Antibody variants against a Vibrio DUF3283 family protein

The starting design is an antibody Fv that sits against a helical face of a DUF3283 family protein from Vibrio, with its heavy chain making most of the contact. Every structure and every effect on binding here comes from computation rather than experiment.

Target: MITHSTMSFNLANKSSQDRLRIELDKQASYIVWQLKQGKTTVDEVNSKLRSFREEQDKDWFIESLEHYKKIMGVS

Starting design: VH: QVQLVQSGAEVKKPGSSVKVSCKASGYTSIYGLFNWVRQAPGQGLEYLGIILEGIGFTNYNEKFKGRVTITADKSTSTAYMELSSLRSEDTAVYYCARPEWKGGDLSHGLAVWGQGTMVTVSS VL: DVVMTQSPLSLPVTLGQPASISCRSSQSLLSSDGNTDLYWFQQRPGQSPRRLIYQVSNLDSGVPDRFSGSGSGTDFTLKISRVEAEDVGVYYCMQGLQVPYTFGQGTKLEIK

Modelled complex:
Amino acid sequence: MITHSTMSFNLANKSSQDRLRIELDKQASYIVWQLKQGKTTVDEVNSKLRSFREEQDKDWFIESLEHYKKIMGVS
Amino acid sequence: QVQLVQSGAEVKKPGSSVKVSCKASGYTSIYGLFNWVRQAPGQGLEYLGIILEGIGFTNYNEKFKGRVTITADKSTSTAYMELSSLRSEDTAVYYCARPEWKGGDLSHGLAVWGQGTMVTVSS
Amino acid sequence: DVVMTQSPLSLPVTLGQPASISCRSSQSLLSSDGNTDLYWFQQRPGQSPRRLIYQVSNLDSGVPDRFSGSGSGTDFTLKISRVEAEDVGVYYCMQGLQVPYTFGQGTKLEIK
């Protein structure tokens, strides 16, 4: 018998926050790939950074950017 | 909750190729990150490379460039590692691994590991 | 490539006693984002590696709190406050600063 309904941690709420984090990670990976291919510029990336209204969203995006720069060998 | 399930053991002759699969299940992201690591019997861990499933970007350990090819199929959430021109020193357990999402954070590095695939290269 | 050096390579420990494993990197693992990309893994006999600690000192979910990590720059330590029987296995440090990720040689922890 399943006894975890309250321990399911508001799966809808968690899923929505996880989806936002995942979407920001997806955007970061694509932008770093564009930087590597010469299809965007650091100035355009900095404009994206200035567009965030929530500091946590920006922090997540920066964390992902640095992650993918390491993976793709982009400085 | 993410699980990585790899294909079964392989016995290969020198000079042939092997292709190992790694299927992700559970909570999943639009862009999968699959890393490949191997371990020869009684030895340590050796990194092979990574693929970004969605865009298909790969980065290989230069030791294996030219012999290793990592691919992925987004529709099945499956990554593949192919190693060509096999030699006896390629005998190893091959692992896939990836980061994991926890509470809105990306747990970077090799958080989740597959069960491993033994590849034996012998005459 | 970043070289990771572990010591000791063999670590016999009496049950209930502490254990300490050192890892040194050939260059600083401090990333431009302020994190230090040093990771610890445990591999029990016959099993896949399991990550214990990410970014120096953060315990993964489900890892007992008798495990801890510390260090900075190029010097890092994994500690087990009281070794239990299930801790038998090989422990690896790994740098995640740049591809290829590289591992230490491993430290085989045994109960004596």
């Amino acid at each position: 018998m399943i006894t975890h309904s309250t321990m399911s941690f508001n799966l809808a709420n968690k899923s929505s926050q996880d989806r936002l984090r995942i979407e920001l990670d997806k955007q970061a990976s694509y932008i770093v790939w564009q930087l590597k291919q010469g299809k965007t510029t650091v100035d355009e990336v900095n404009s994206k950074l200035r567009s965030f209204r929530e500091e946590q969203d920006k922090d997540w995006f920066i964390e992902s950017l640095e992650h993918y720069k390491k993976i793709m060998g982009v400085s | 909750q993410v699980q990585l399930v790899q294909s079964g053991a392989e016995v290969k002759k020198p000079g042939s190729s092997v292709k190992v699969s790694c299927k992700a299940s559970g909570y999943t992201s639009i862009y999968g990150l699959f890393n490949w690591v191997r371990q020869a019997p009684g030895q340590g861990l050796e990194y092979l490379g990574i693929i970004l499933e969605g865009i298909g970007f790969t980065n290989y350990n230069e030791k294996f460039k030219g012999r290793v090819t990592i691919t992925a199929d987004k529709s099945t959430s499956t990554a593949y590692m192919e190693l060509s021109s096999l030699r006896s020193e390629d005998t190893a357990v091959y692992y896939c691994a990836r980061p994991e999402w926890k509470g809105g954070d990306l747990s970077h590095g090799l958080a989740v590991w597959g069960q491993g695939t033994m590849v034996t290269v012998s005459s | 490539d970043v070289v990771m050096t572990q010591s000791p390579l063999s670590l016999p420990v009496t049950l209930g006693q502490p254990a300490s494993i050192s890892c040194r990197s050939s260059q600083s693992l401090l990333s431009s984002d302020g994190n230090t990309d040093l990771y610890w893994f445990q591999q029990r006999p016959g099993q896949s590696p399991r990550r214990l600690i990410y970014q120096v000192s953060n315990l993964d979910s489900g890892v007992p709190d008798r495990f801890s990590g510390s260090g900075s720059g190029t010097d890092f330590t994994l500690k087990i406050s009281r070794v239990e029987a299930e801790d038998v296995g090989v422990y690896y440090c790994m740098q995640g600063l740049q591809v290829p990720y590289t591992f230490g040689q491993g430290t085989k922890l045994e109960i004596k």

Numbering is sequential along each chain. Antibody residues are marked heavy or light, and unmarked residues belong to the target.

Heavy L33, I50, L52, I55 and F57 cover a largely hydrophobic patch around target W33, Y68, I71 and M72. In CDR-H3, heavy W101 lies against R21 and D25, while heavy L106 and heavy H108 meet H67. Heavy I30 and heavy Y31 rest on K26, and CDR-L1 reaches E66 and K70.

1. The first candidate combines heavy D105S, at a position with no stable contact, and light D37T, which replaces a salt-bridge partner of K70. Predicted affinity is about unchanged, so the start remains the running best. The pose shifts, with the serine grazing E63 and the threonine grazing K70. This salt bridge seems dispensable, at least in this pairing.

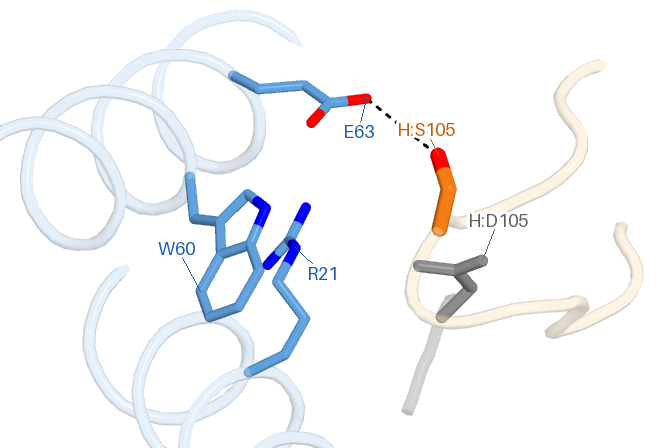
Heavy D105S near R21, W60 and E63, with the old side chain gray, the new one orange and target residues blue. Here and below, any dashes link polar atoms that lie close in one sampled model; the description keeps to bonds found in a majority of the models.

2. Heavy L52H changes a leucine lying against Y68, and heavy W101F shrinks the ring on R21 and D25. This is a far better predicted binder and becomes the running best. The histidine keeps Y68 and adds a hydrogen bond to S29, while the phenylalanine settles on R21 and I22. Either the new polar partner or the ring's more hydrophobic seat could explain the gain.

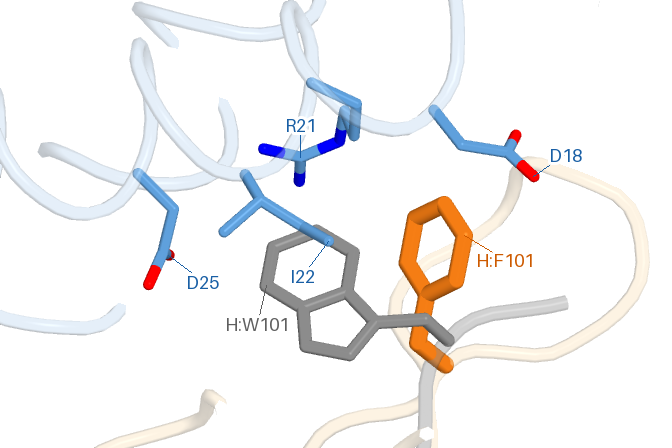
Heavy W101F beside target D18, R21, I22 and D25.

3. Heavy F101A removes that ring from R21 and I22, heavy G104L enlarges a glycine skimming D18, R21 and W60, and heavy H108V replaces a contact with H67. Predicted affinity falls. The leucine reaches R21, but neither the alanine nor the valine holds the target, so lost packing probably outweighs the addition.

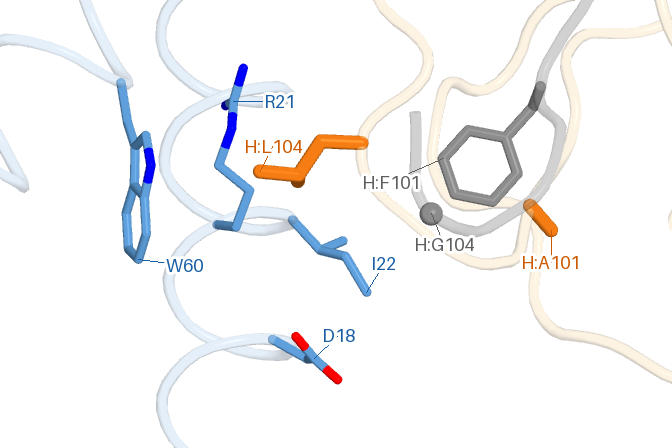
Heavy G104L and F101A with target D18, R21, I22 and W60.

4. Heavy L33H alters the leucine on Y68 and I71, and light S31V replaces a serine hydrogen-bonded to K70. The pair is expected to reduce affinity. In a shifted pose, the histidine hydrogen-bonds to H67 but leaves I71, the valine meets E66, and light D33 loses its salt bridge to K70. The looser hold on K70 and I71 is a plausible cause.

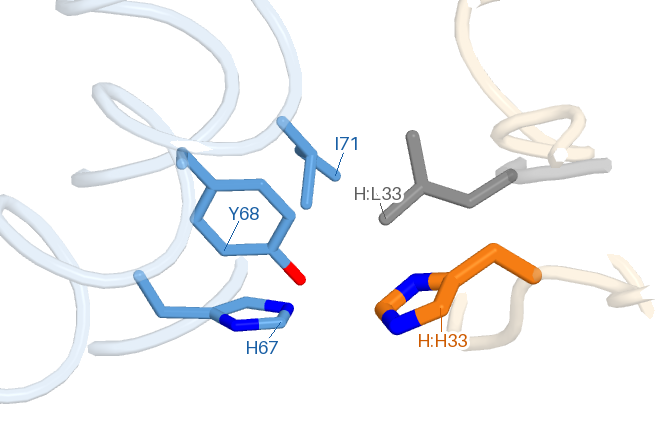
Heavy L33H among target H67, Y68 and I71.

5. Heavy Y27F, heavy F101E and light D37I change residues that contact D18, the R21–I22 pair and K70, respectively. Predicted affinity falls sharply. No reliable pose emerges to explain it, though a carboxylate beside I22 and a hydrocarbon beside K70 both look poorly matched.

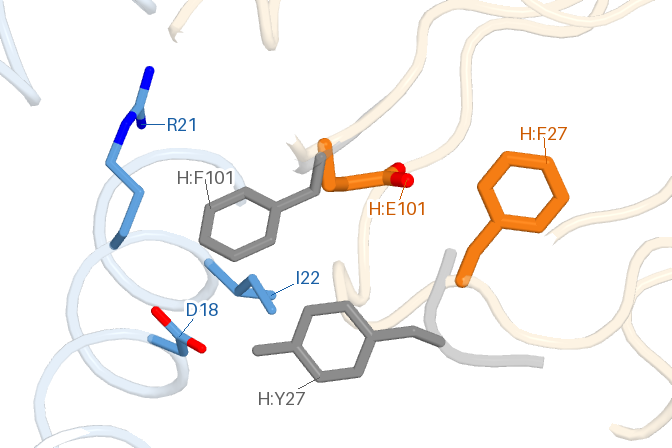
Heavy F101E and Y27F, laid onto the earlier design's pose, with target D18, R21 and I22.

6. Heavy Y27R replaces the tyrosine on D18, heavy L33H the leucine on Y68 and I71, and heavy I50W the isoleucine on I71. The result is a far poorer predicted binder. Its placement is uncertain, so crowding and added polarity around I71 are only a guess at the cause.

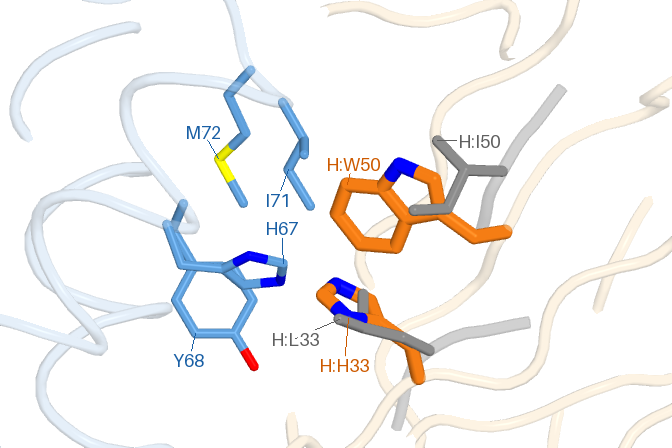
Heavy L33H and I50W with target H67, Y68, I71 and M72.

7. Heavy F101K puts a charge where the ring meets R21 and I22, while light D33Y replaces an aspartate that touches E66 and pairs with K70. Predicted affinity falls. The antibody docks differently, with the tyrosine on S47, K48 and S51 and the lysine just reaching E55. Losing two anchors together may make the original site less attractive.

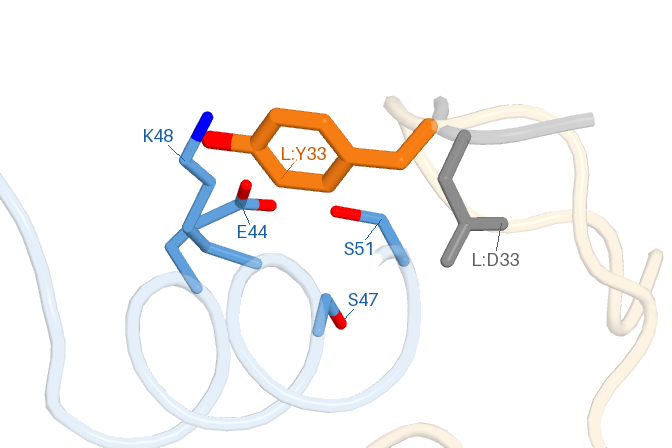
Light D33Y, with the old binder laid onto the new pose, near target E44, S47, K48 and S51.

8. Heavy L33W enlarges the residue on Y68 and I71, and heavy F57L removes a ring spanning W33, K36, I71 and M72. Together they are expected to reduce affinity greatly. The complex cannot be modelled with confidence, but too much bulk at one position and too little at the other could spoil the fit.

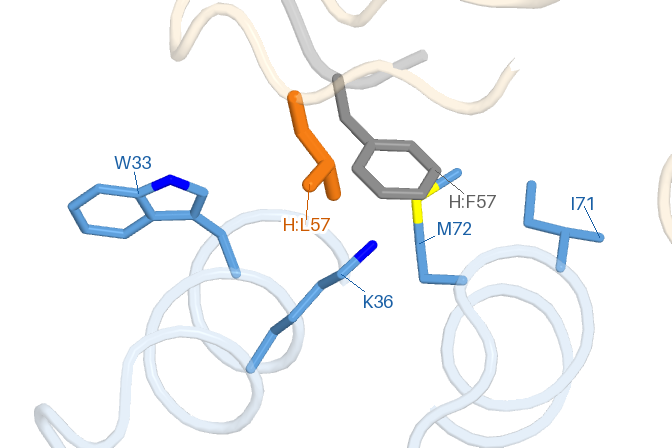
Heavy F57L with target W33, K36, I71 and M72.

9. Heavy Y27N replaces the tyrosine on D18, heavy G104W the glycine skimming D18, R21 and W60, and light V99L a valine grazing I71. Predicted affinity holds about level, and the edits are not kept. The tryptophan lies against Q17, D18, R21 and W60 and adds hydrogen bonds, and the leucine rests on I71. Losses may cancel these gains: the asparagine leaves D18, and heavy I50 and heavy N59 release I71.

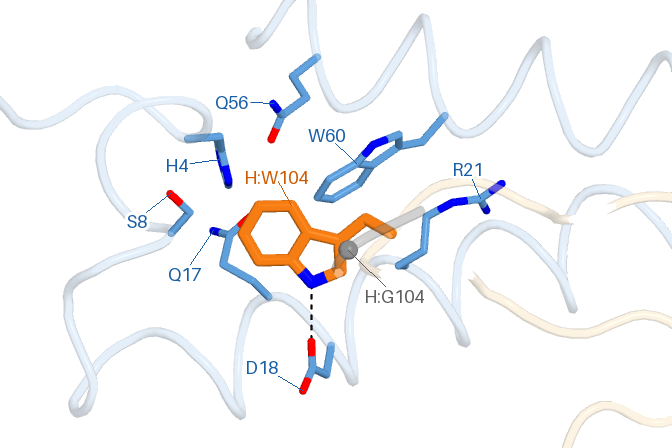
Heavy G104W amid target Q17, D18, R21 and W60.

10. Heavy I55P changes the residue on S29 and W33, light S31G removes a hydroxyl from a hydrogen-bond partner of K70, and light L97V shortens a marginal neighbour of that lysine. This candidate is a poorer predicted binder. The proline finds Y30 and W33 and the valine stays marginal, but K70 loses both the hydrogen bond and its salt bridge to light D33, which may explain the drop.

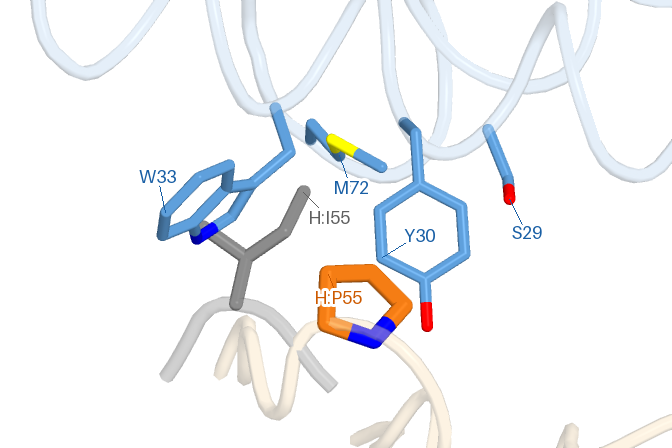
Heavy I55P beside target S29, Y30, W33 and M72.

11. Heavy I30R replaces an isoleucine on I22, heavy F57L the ring across W33, K36, I71 and M72, and light L97F the leucine brushing K70. Predicted affinity falls steeply, and there is no dependable pose to inspect. Both candidates with heavy F57L so far fare badly, which casts suspicion on that edit without isolating it.

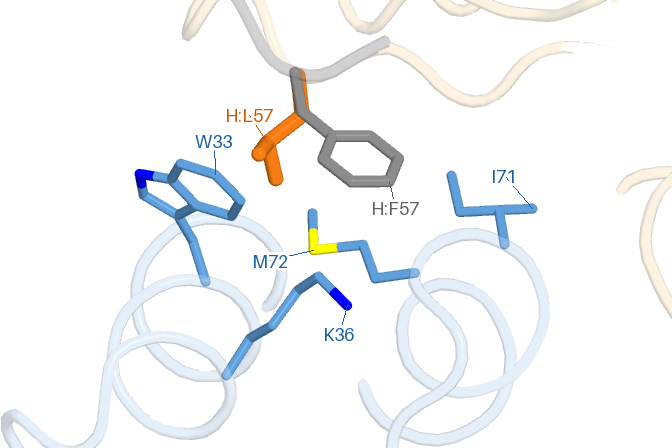
Heavy F57L, laid onto the earlier design's pose, with target W33, K36, I71 and M72.

12. Heavy I55T puts a smaller, polar residue at the contact with S29 and W33, and light D37I removes a charge paired with K70. This is a much poorer predicted binder, with no trustworthy pose. Since threonine is tolerated at light 37 in candidate 1, any harm there may reflect isoleucine's bulk and hydrophobicity more than the missing charge.

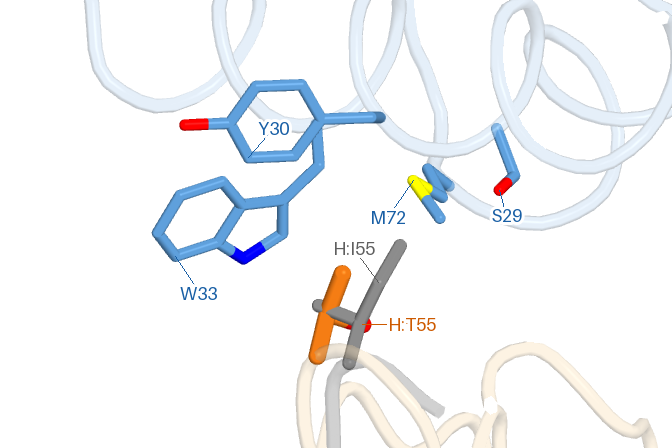
Heavy I55T with target S29, Y30, W33 and M72.

13. Heavy I30M changes the contact with I22, and heavy H52D replaces the histidine bridging S29 and Y68. The edits are expected to reduce affinity. The methionine only brushes I22 and K26, and the aspartate keeps the S29 hydrogen bond but loses the packing. That suggests the histidine's ring matters as well as its polarity.

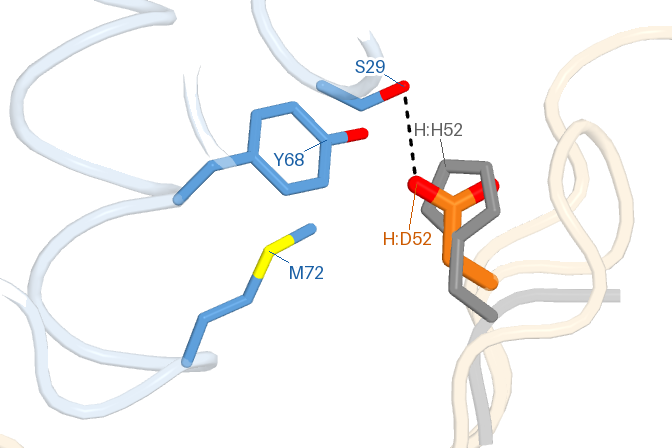
Heavy H52D near target S29, Y68 and M72.

14. Heavy S29L and heavy D105R alter residues with no lasting contact, while heavy H108P replaces the histidine on H67. Predicted affinity rises, and this candidate succeeds candidate 2 as the running best. The leucine lies on D18 and I22, the arginine forms a salt bridge with E63, and the proline scarcely reaches H67. Putting two idle positions to work probably outweighs the contacts given up.

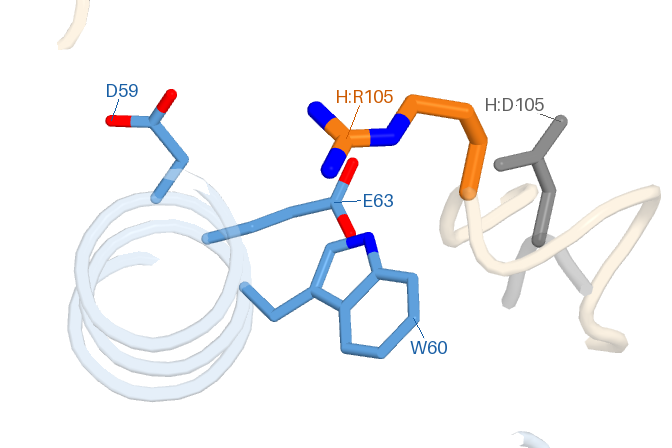
Heavy D105R with target D59, W60 and E63.

15. Heavy P108H restores histidine where proline skims H67, and heavy G109V enlarges a glycine with no regular partner. Predicted affinity hardly moves, and the running best stands. The histidine regains H67 and hydrogen-bonds to D25, while the valine grazes H67. Heavy G104 loses backbone hydrogen bonds to R21 and W60, so the loop seems to trade one set of contacts for another.

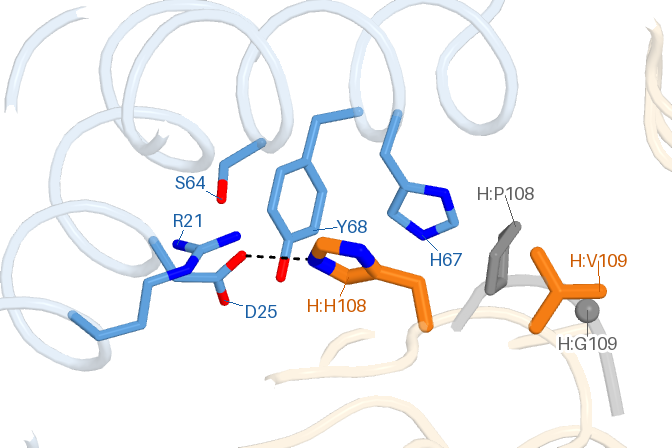
Heavy P108H and G109V with target R21, D25, S64, H67 and Y68.

16. Heavy L29F enlarges the leucine on D18 and I22, and heavy F57H makes the ring on K36, I71 and M72 smaller and more polar. The pair is expected to reduce affinity substantially. The phenylalanine keeps only I22, and the histidine loses I71, consistent with that patch preferring a larger, nonpolar ring.

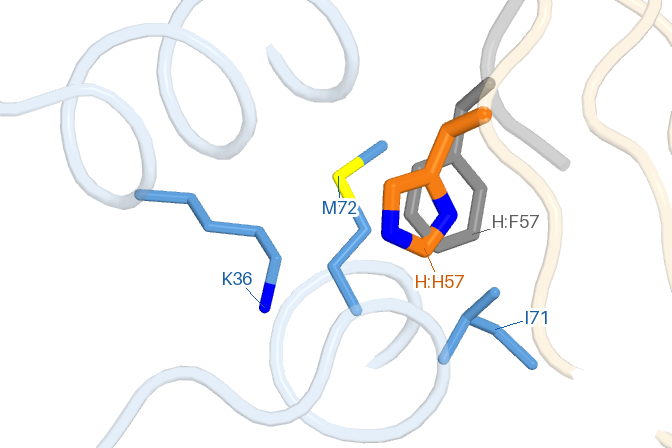
Heavy F57H against target K36, I71 and M72.

17. Heavy I55T replaces the isoleucine now on S29, Y30 and W33, and heavy P99N a proline grazing H67. This is a better predicted binder and becomes the running best. The threonine keeps only W33 and the asparagine has no stable partner, so their own contacts do not explain the gain. It may come from a shift in pose that lets heavy L29 make a backbone hydrogen bond with K26, heavy I30 meet I22 and heavy L33 meet H67. The result also points toward light D37I as the liability in candidate 12, though the backgrounds differ.

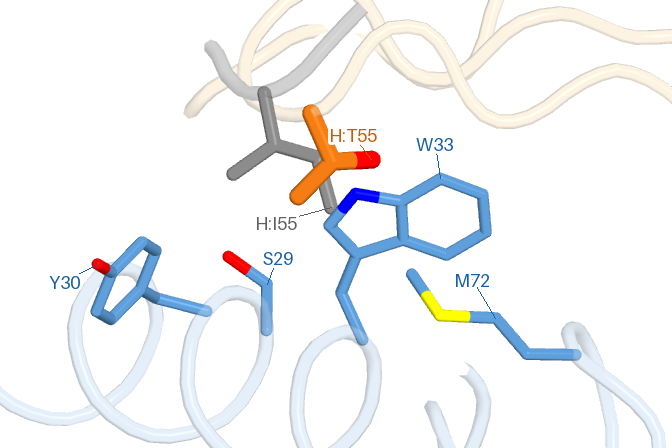
Heavy I55T near target S29, Y30, W33 and M72.

Candidate 17 ranks highest overall and is a far better predicted binder than the start. It carries heavy S29L, L52H, I55T, P99N, W101F, D105R and H108P, with the light chain unchanged.

Final design: VH: QVQLVQSGAEVKKPGSSVKVSCKASGYTLIYGLFNWVRQAPGQGLEYLGIIHEGTGFTNYNEKFKGRVTITADKSTSTAYMELSSLRSEDTAVYYCARNEFKGGRLSPGLAVWGQGTMVTVSS VL: DVVMTQSPLSLPVTLGQPASISCRSSQSLLSSDGNTDLYWFQQRPGQSPRRLIYQVSNLDSGVPDRFSGSGSGTDFTLKISRVEAEDVGVYYCMQGLQVPYTFGQGTKLEIK

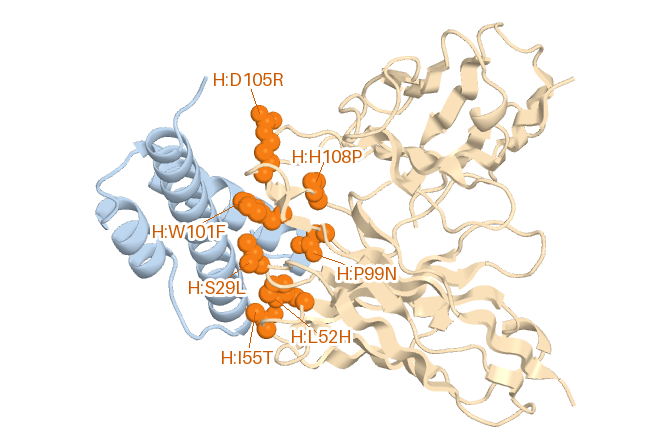
The whole final complex, with the target pale blue, the binder pale orange and side chains that differ from the start as orange spheres.

Because the edits come in groups, each position's preference is an inference. On the hydrophobic patch, the predictions favor phenylalanine at heavy 57 across W33, K36, I71 and M72, leucine at heavy 33 against I71, and histidine at heavy 52 against Y68. Threonine can suffice at heavy 55. Around I22, they favor phenylalanine at heavy 101 and aliphatic side chains at heavy 29 and 30. Target K70 is best served by polar partners, here aspartates at light 33 and 37. Arginine at heavy 105 may help, although its bridge to E63 is not among the final design's main contacts.

The predictions argue against alanine or a charge at heavy 101, histidine or tryptophan at heavy 33, a smaller side chain at heavy 57, and hydrophobic replacements for the polar residues around K70. They also give little reward for new contacts gained at the expense of these anchors.